A phenylalanine, flanked by a tyrosine and small alanines, marks a greasy patch on the helical surface of our target, a kinesin light chain from Rotaria (possibly just one domain of it).

Target sequence: MGEYSKALEYFQKALEIREKSLPSNHPDMVTIYSSIGSVHVKMEQYLKALEFYQKVLEIQQKTLSLDDHNLAITYHNIALTHYNMEEHSKALEFFKKTLEIREKSLPPNHPDMAALYYYIGSVYHHMKEDSIALSFFERAVEIGQLSLPENDSNLELYRQHLHELQHGL

Starting minibinder, 69 residues: MPSREEIERENEGQVAFIRRFAAIVHEKVKNEEDLKKIEEFLREFERLMNGPFDEDKAEALIRKLRGFR

Backbone model:
Amino acid sequence: MGEYSKALEYFQKALEIREKSLPSNHPDMVTIYSSIGSVHVKMEQYLKALEFYQKVLEIQQKTLSLDDHNLAITYHNIALTHYNMEEHSKALEFFKKTLEIREKSLPPNHPDMAALYYYIGSVYHHMKEDSIALSFFERAVEIGQLSLPENDSNLELYRQHLHELQHGL
Amino acid sequence: MPSREEIERENEGQVAFIRRFAAIVHEKVKNEEDLKKIEEFLREFERLMNGPFDEDKAEALIRKLRGFR
Repeated sequence: MGEYSKALEYFQKALEIREKSLPSNHPDMVTIYSSIGSVHVKMEQYLKALEFYQKVLEIQQKTLSLDDHNLAITYHNIALTHYNMEEHSKALEFFKKTLEIREKSLPPNHPDMAALYYYIGSVYHHMKEDSIALSFFERAVEIGQLSLPENDSNLELYRQHLHELQHGL
Repeated sequence: MPSREEIERENEGQVAFIRRFAAIVHEKVKNEEDLKKIEEFLREFERLMNGPFDEDKAEALIRKLRGFR
């Protein structure tokens, strides 16, 4: 609680220095707004997080191509926020937007592809679409084993959920 | 699967990391060019926030940012 509030205070102070020099819609504001949004997610302040991600998206839609990998990062963050809110349809919508961009811009064995497949699988599992979820978890583990260290915490997570689904746990 | 004690320890470590990182960002950002210069550190921070807390990667990020410039 106090640690999160202090972190936001530090980010706000950094933001205020920049706002003296740049308009709030300047592209250089994108990553600090996105970082603040991520802290709000950790605080479970999901509507606040979405406010910051919407600010980022508005800037990016004016300055980036529709297929830019930075736009995919923003879609991914929005999708994760909806995922944490248990808003399955919204989460899938934004994960699919992320997937469309990353398939064009990342190699197929990139760790960000593994993460994306894992979260898509997780949404389908929460929707009780376990056959679909299984295929996505298998893909996440396959890519993770090719692209991540053997003891990587994300790879361990993917393996655990795949194992649980395979064994009806 | 992580135990309840492991989950609690991760949460304490993660929130402390978040505060430490934010403090260094505040220290490093003094003018308009500084925020652009640390953009990759902010992206790595967000990547760490989006998955299970990884103490080793978090400490590496802190060391890299502290030594930057």

Every structure and every change in binding here is computed, with nothing measured at the bench. Each round makes swaps in the reference, the best binder so far, and they carry forward only if the variant replaces it.

## Round 1

Would N31I, E32T and F45Y together improve our binder?

Prediction: No, it's a lateral change. Tyr45 still lies against target Phe11 and Ser35 but leaves Val39, and Thr32 gives up target Arg18 and Ser21. Position 31 hardly participates. New contacts elsewhere may offset the losses.

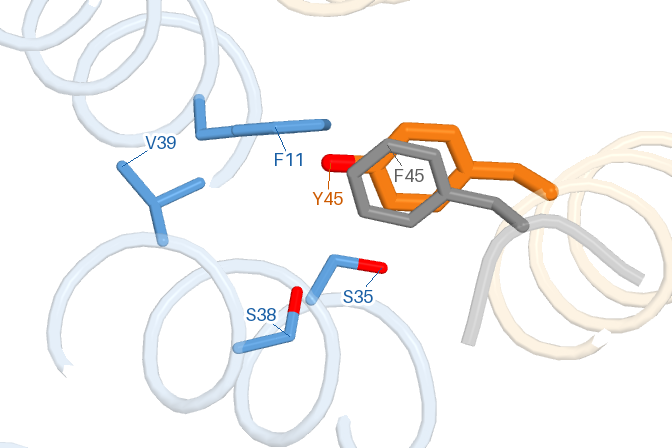
F45Y beside target Phe11, Ser35 and Val39, with the old side chain gray, the new one orange and target residues blue. Dashes in these pictures mark polar contacts in a single prediction; some don't hold up in repeat predictions, and the text doesn't count them.

## Round 2

Would we regret ordering N31G, R43H and R47A?

Prediction: Probably; binding gets worse. Arg43 reaches target Thr31, Asn70 and Ile73, whereas the shorter histidine keeps only Thr31. Ala47 loses the salt bridge to target Asp112, and Gly31 loses only glancing contacts. Either arginine could account for the decline.

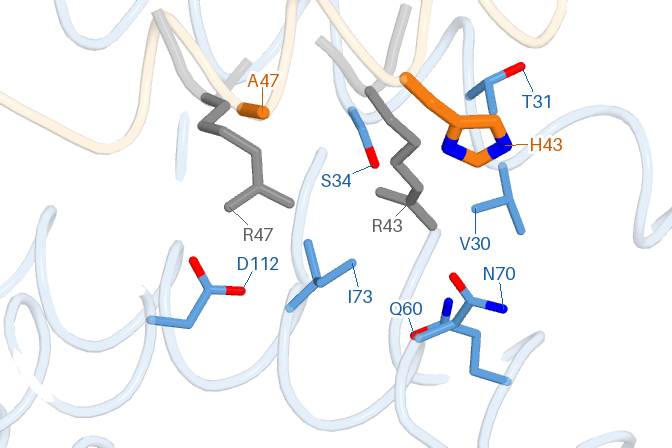
R43H and R47A with target Thr31, Asn70, Ile73 and Asp112.

## Round 3

Does E46Q weaken or strengthen the association?

Prediction: It strengthens it, and the variant becomes the reference. Glu46 hydrogen-bonds to target Ser34, Ser35 and Asn77; Gln46 bonds to Ser35, Ser38 and the backbone of Ser34. An amide can donate hydrogen bonds as well as accept them, and it probably costs less to bury among these uncharged residues than a carboxylate does.

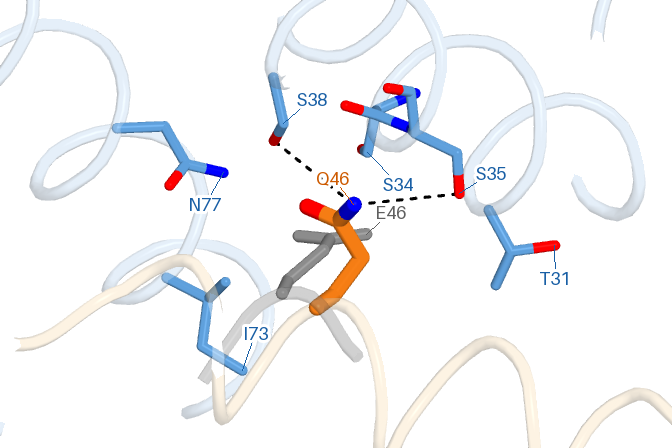
E46Q among target Ser34, Ser35, Ser38 and Asn77.

## Round 4

Does E12L reduce affinity?

Prediction: No, it leaves it about as is. Neither glutamate nor leucine makes lasting contact with the target from this spot on the binder's first helix.

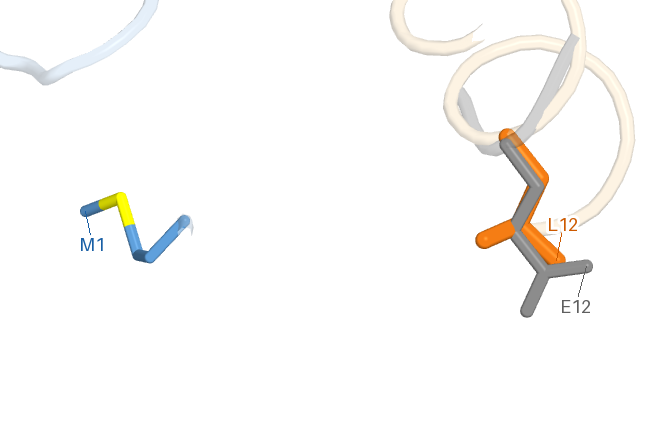
E12L with target Met1.

## Round 5

Suppose we introduce R19D. What happens to binding?

Prediction: It probably weakens. Arg19, on the first helix, rests against target Lys6. Aspartate instead puts a negative charge beside target Glu3, so repulsion is a likely cause.

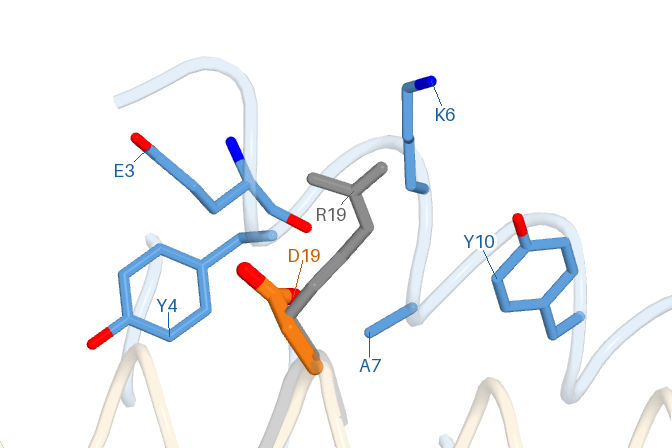
R19D near target Glu3 and Lys6.

## Round 6

Would trading the reference for I18Y with L42M help?

Prediction: No, a large setback. Ile18 touches target Tyr4, and Tyr18 adds Ser38, Val39 and Lys42. Met42 presses on target Phe11, Thr31 and Ile32, where leucine sits loosely. Meanwhile, binder residues 14, 32 and 35 lose contacts. The added bulk may disturb how the helices sit, though we cannot blame either swap alone.

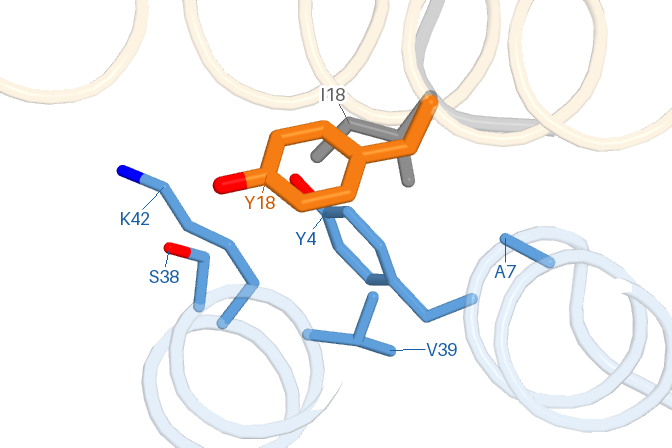
I18Y with target Tyr4, Ser38, Val39 and Lys42.

## Round 7

Is E39Y a swap we'd regret?

Prediction: Probably; binding gets far worse. Glu39, on the second helix, forms a salt bridge with target Arg18 and a hydrogen bond with Thr31. Tyrosine still touches Thr31 and bonds to target Asn70, but that apparently cannot replace the charge pair.

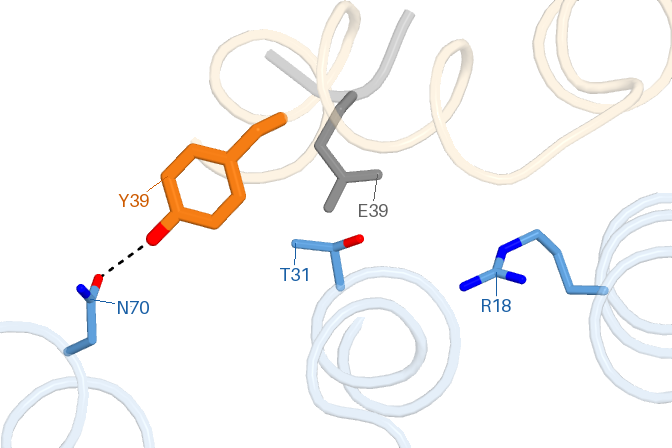
E39Y with target Arg18, Thr31 and Asn70.

## Round 8

Do Q14E and G51E loosen or tighten the complex?

Prediction: They tighten it, and both join the reference. At position 14, a hydrogen bond to target Lys42 becomes a salt bridge. In the binder's loop, Gly51 only grazes target Tyr119, while Glu51 hydrogen-bonds to Asn154. Either gain could explain the result.

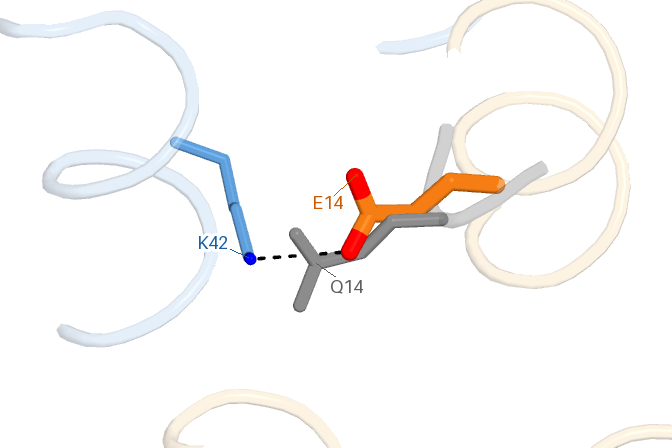
Q14E beside target Lys42.

## Round 9

Do V25A and R43F lower affinity?

Prediction: Yes, greatly. Phe43 only skims target Thr31, on which arginine rests. Ala25 exchanges a faint contact with target Ala14 for Tyr10, and binder Phe21 and Ala22 both come away from target Phe11. Disruption of that greasy patch may be the cost, but the swaps are not tested separately.

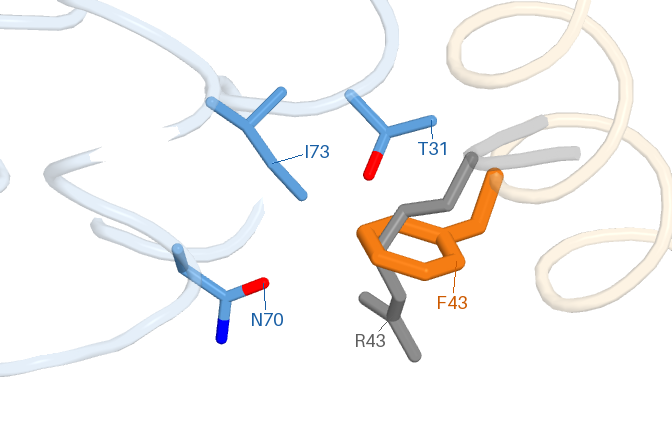
R43F near target Thr31, Asn70 and Ile73.

## Round 10

What happens if we introduce M1S, N31D and E39D?

Prediction: Binding likely improves, and all three enter the reference. Asp39 keeps the salt bridge to target Arg18, remains near Asp28, and hydrogen-bonds to Thr31 where glutamate simply leans on it. Ser1 and Asp31 go from no steady contact to marginal ones. The shorter acid is a plausible contributor, though nothing isolates it.

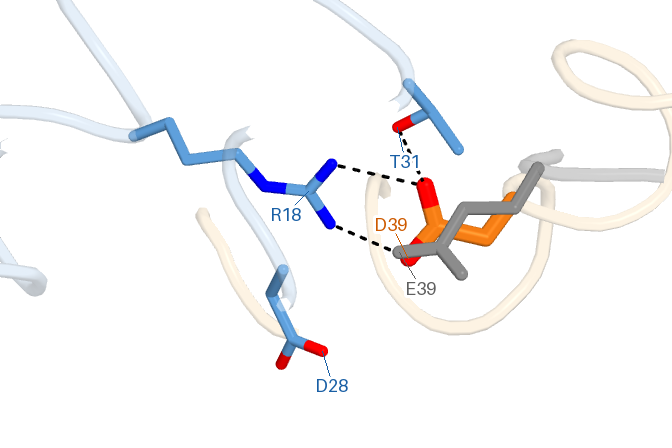
E39D with target Arg18, Asp28 and Thr31.

## Round 11

Would E32K with R47S give us a better binder?

Prediction: No, a setback. Glu32 pairs with target Arg18 and lies against Ser21 and Leu22. Lysine loses all of this, perhaps repelled by that arginine. Ser47 sheds only light contacts with target His69 and Ile73, making position 32 the likelier cause.

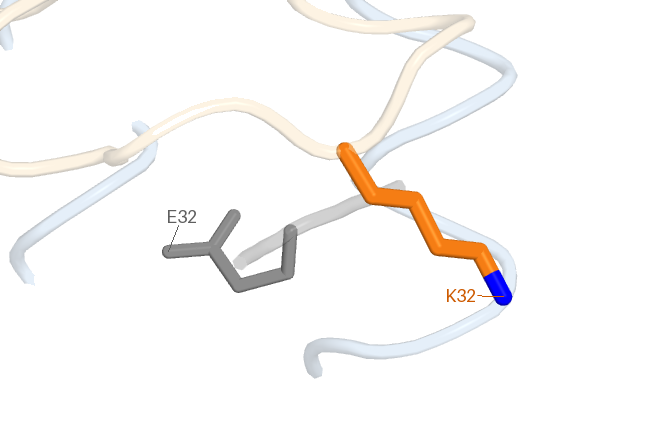
E32K, with the old binder laid onto the new pose and no target residue near enough to draw.

## Round 12

Would we be sorry to order R19Q, K30L and N50Q?

Prediction: Probably; binding declines. Gln19 loses the salt bridge that Arg19 now makes with target Glu3. Gln50 keeps target His76 and Asn77 and reaches Leu80, but drops asparagine's hydrogen bond to Arg102. Position 30 only brushes target Ile17 either way. Both polar losses could matter.

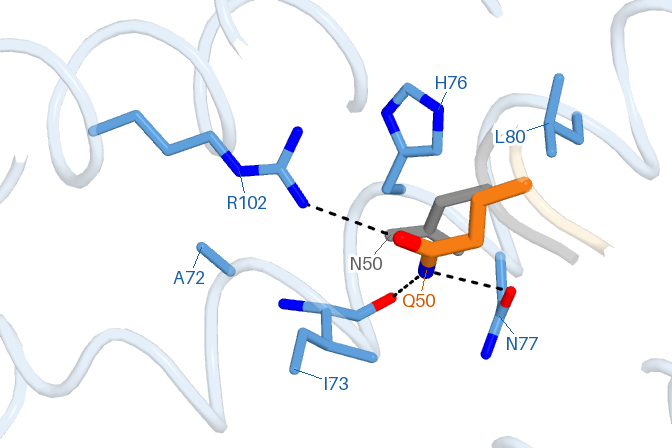
N50Q among target His76, Asn77, Leu80 and Arg102.

## Round 13

Do A16Q and Q46E strengthen or weaken the association?

Prediction: They weaken it sharply. Gln16 gains a hydrogen bond to target Glu3, which alanine scarcely reaches. Glu46 keeps its bonds to target Ser38 and Asn77 but loses the Ser34 backbone. Together with round 3, this suggests a preference for a neutral donor at 46, although A16Q may contribute.

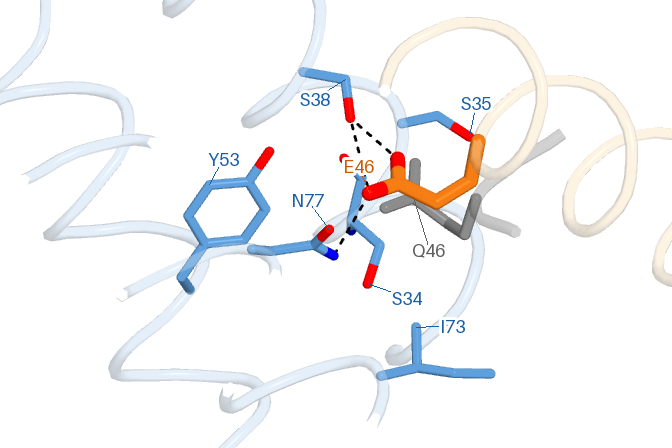
Q46E with target Ser34, Ser38 and Asn77.

## Round 14

Does R19Q alone reduce affinity?

Prediction: Yes, it reduces it. The salt bridge to target Glu3 gives way to a hydrogen bond with its backbone. Both neutral and acidic replacements fall short, so the positive charge at 19 appears useful.

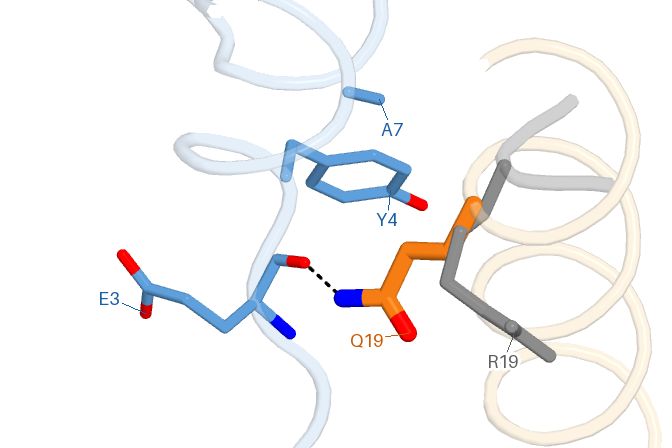
R19Q near target Glu3, Tyr4 and Ala7.

## Round 15

Suppose we make L35Y and K36W. How does binding respond?

Prediction: It probably weakens. Leu35, on the second helix, nestles among target Ala14, Ile17 and Arg18, while tyrosine keeps only Arg18. Trp36 loses lysine's faint contacts with target Arg18 and Asp28. The rings may simply fit this surface poorly.

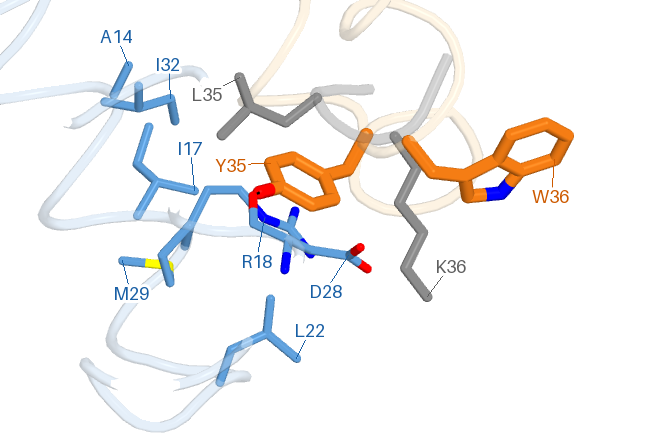
L35Y and K36W with target Ala14, Ile17, Arg18 and Asp28.

## Round 16

Would A22Y, V25Y and V29E improve on the reference?

Prediction: No, a large setback. The variant cannot be placed reliably, so its contacts explain nothing. In the reference, Ala22 tucks against target Ala7, Tyr10 and Phe11, while Val25 and Val29 graze target Ala14 and Ile17. Crowding at 22 is a reasonable guess.

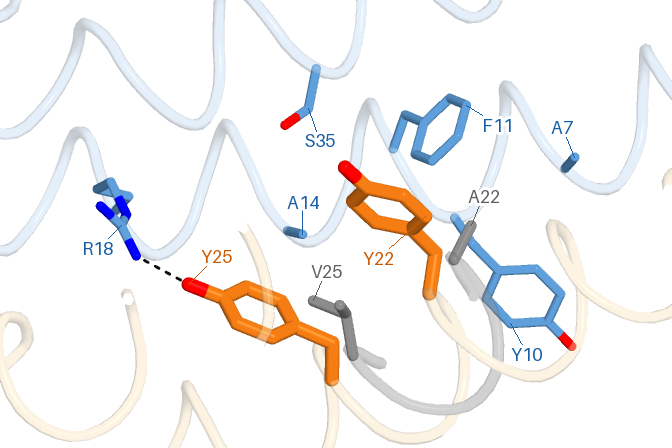
A22Y and V25Y with target Ala7, Tyr10, Phe11 and Ala14.

## Round 17

Are E14G, F21M and R47Q an order we'd regret?

Prediction: Probably; binding gets worse. Gly14 forfeits the salt bridge to target Lys42, and glycine also tends to destabilize helices. Met21 hardly reaches target Phe11, against which the phenylalanine ring sits. Gln47 settles closer to target Ile73 than arginine does, apparently without compensating.

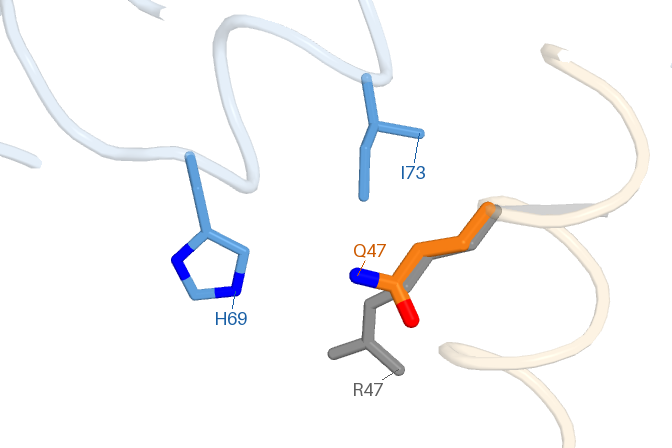
R47Q beside target His69 and Ile73.

## Round 18

Do I18L, A22N and Q46E tighten or loosen the complex?

Prediction: They loosen it, and the binder shifts. Leu18 keeps target Tyr4 but trades Lys42 for Glu3. Asn22 leaves target Tyr10 and Phe11 to hydrogen-bond with Glu3 and the Ala7 backbone, and Glu46 again loses the target's Ser34 backbone. A polar group at 22 may suit the aromatic patch poorly, but its share is unknown.

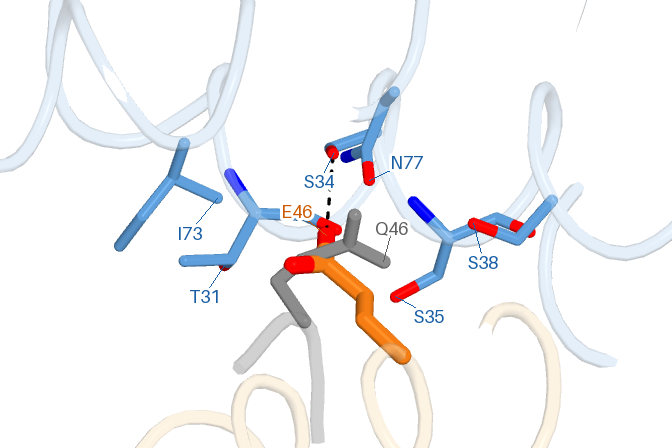
Q46E among target Ser34, Ser35, Ser38 and Asn77.

## Round 19

Does H26F cost us affinity?

Prediction: Yes, it does. Phe26 keeps histidine's contacts with target Tyr10 and Lys13 and adds Ile17, so local packing doesn't explain the drop. Farther away, binder Glu32 loses its salt bridge to target Arg18, which may outweigh the gain.

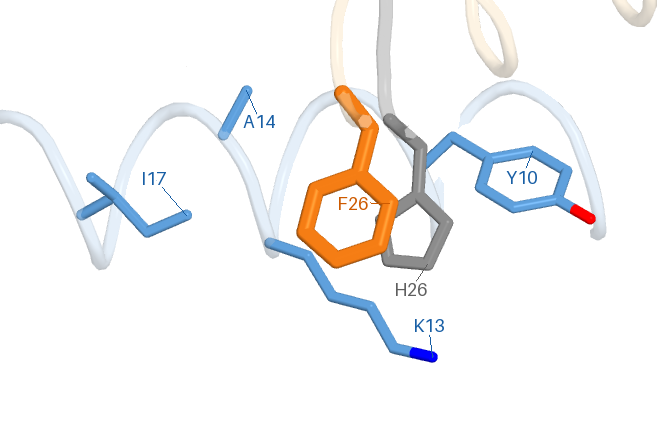
H26F with target Tyr10, Lys13 and Ile17.

## What does this target want?

The best design is the reference from round 10, carrying M1S, Q14E, N31D, E39D, E46Q and G51E. It is predicted to bind far better than the start, with a confidently modelled interface.

Final sequence: SPSREEIERENEGEVAFIRRFAAIVHEKVKDEEDLKKIDEFLREFQRLMNEPFDEDKAEALIRKLRGFR

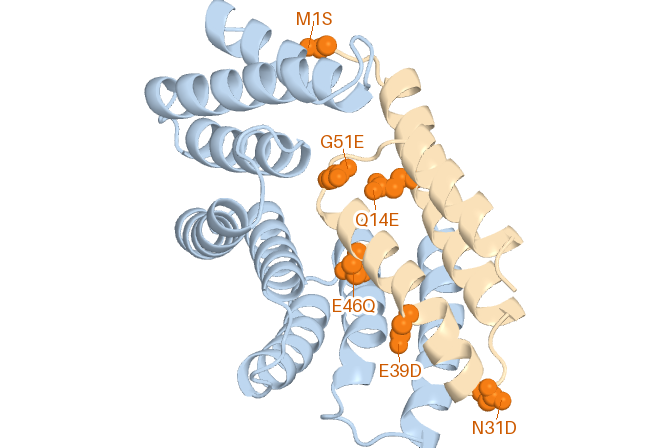
The final complex, with the target pale blue, the binder pale orange and side chains that differ from the start as orange spheres.

The predictions favor a snug nonpolar core with matched charges around it. In the binder, Phe21, Phe45 and a small Ala22 cover target Phe11, Ile18 meets target Tyr4, and Leu35 fits beside target Ala14 and Ile17. The favored charges are an acid at 14 for target Lys42, arginine at 19 for target Glu3, and acids at 32 and 39 for target Arg18.

Along the polar stretch, the predictions favor amides: Gln46 for target Ser34, Ser38 and Asn77, and Asn50 for target Asn77 and Arg102. Single swaps support the preferences at 19, 39 and 46, and histidine over phenylalanine at 26; the rest rely on grouped swaps and modelled contacts.

The predictions argue against breaking those charge pairs, returning an acid to 46, or adding aromatic bulk at 18, 22, 35, 39 or 43, even when the larger side chain touches more of the target.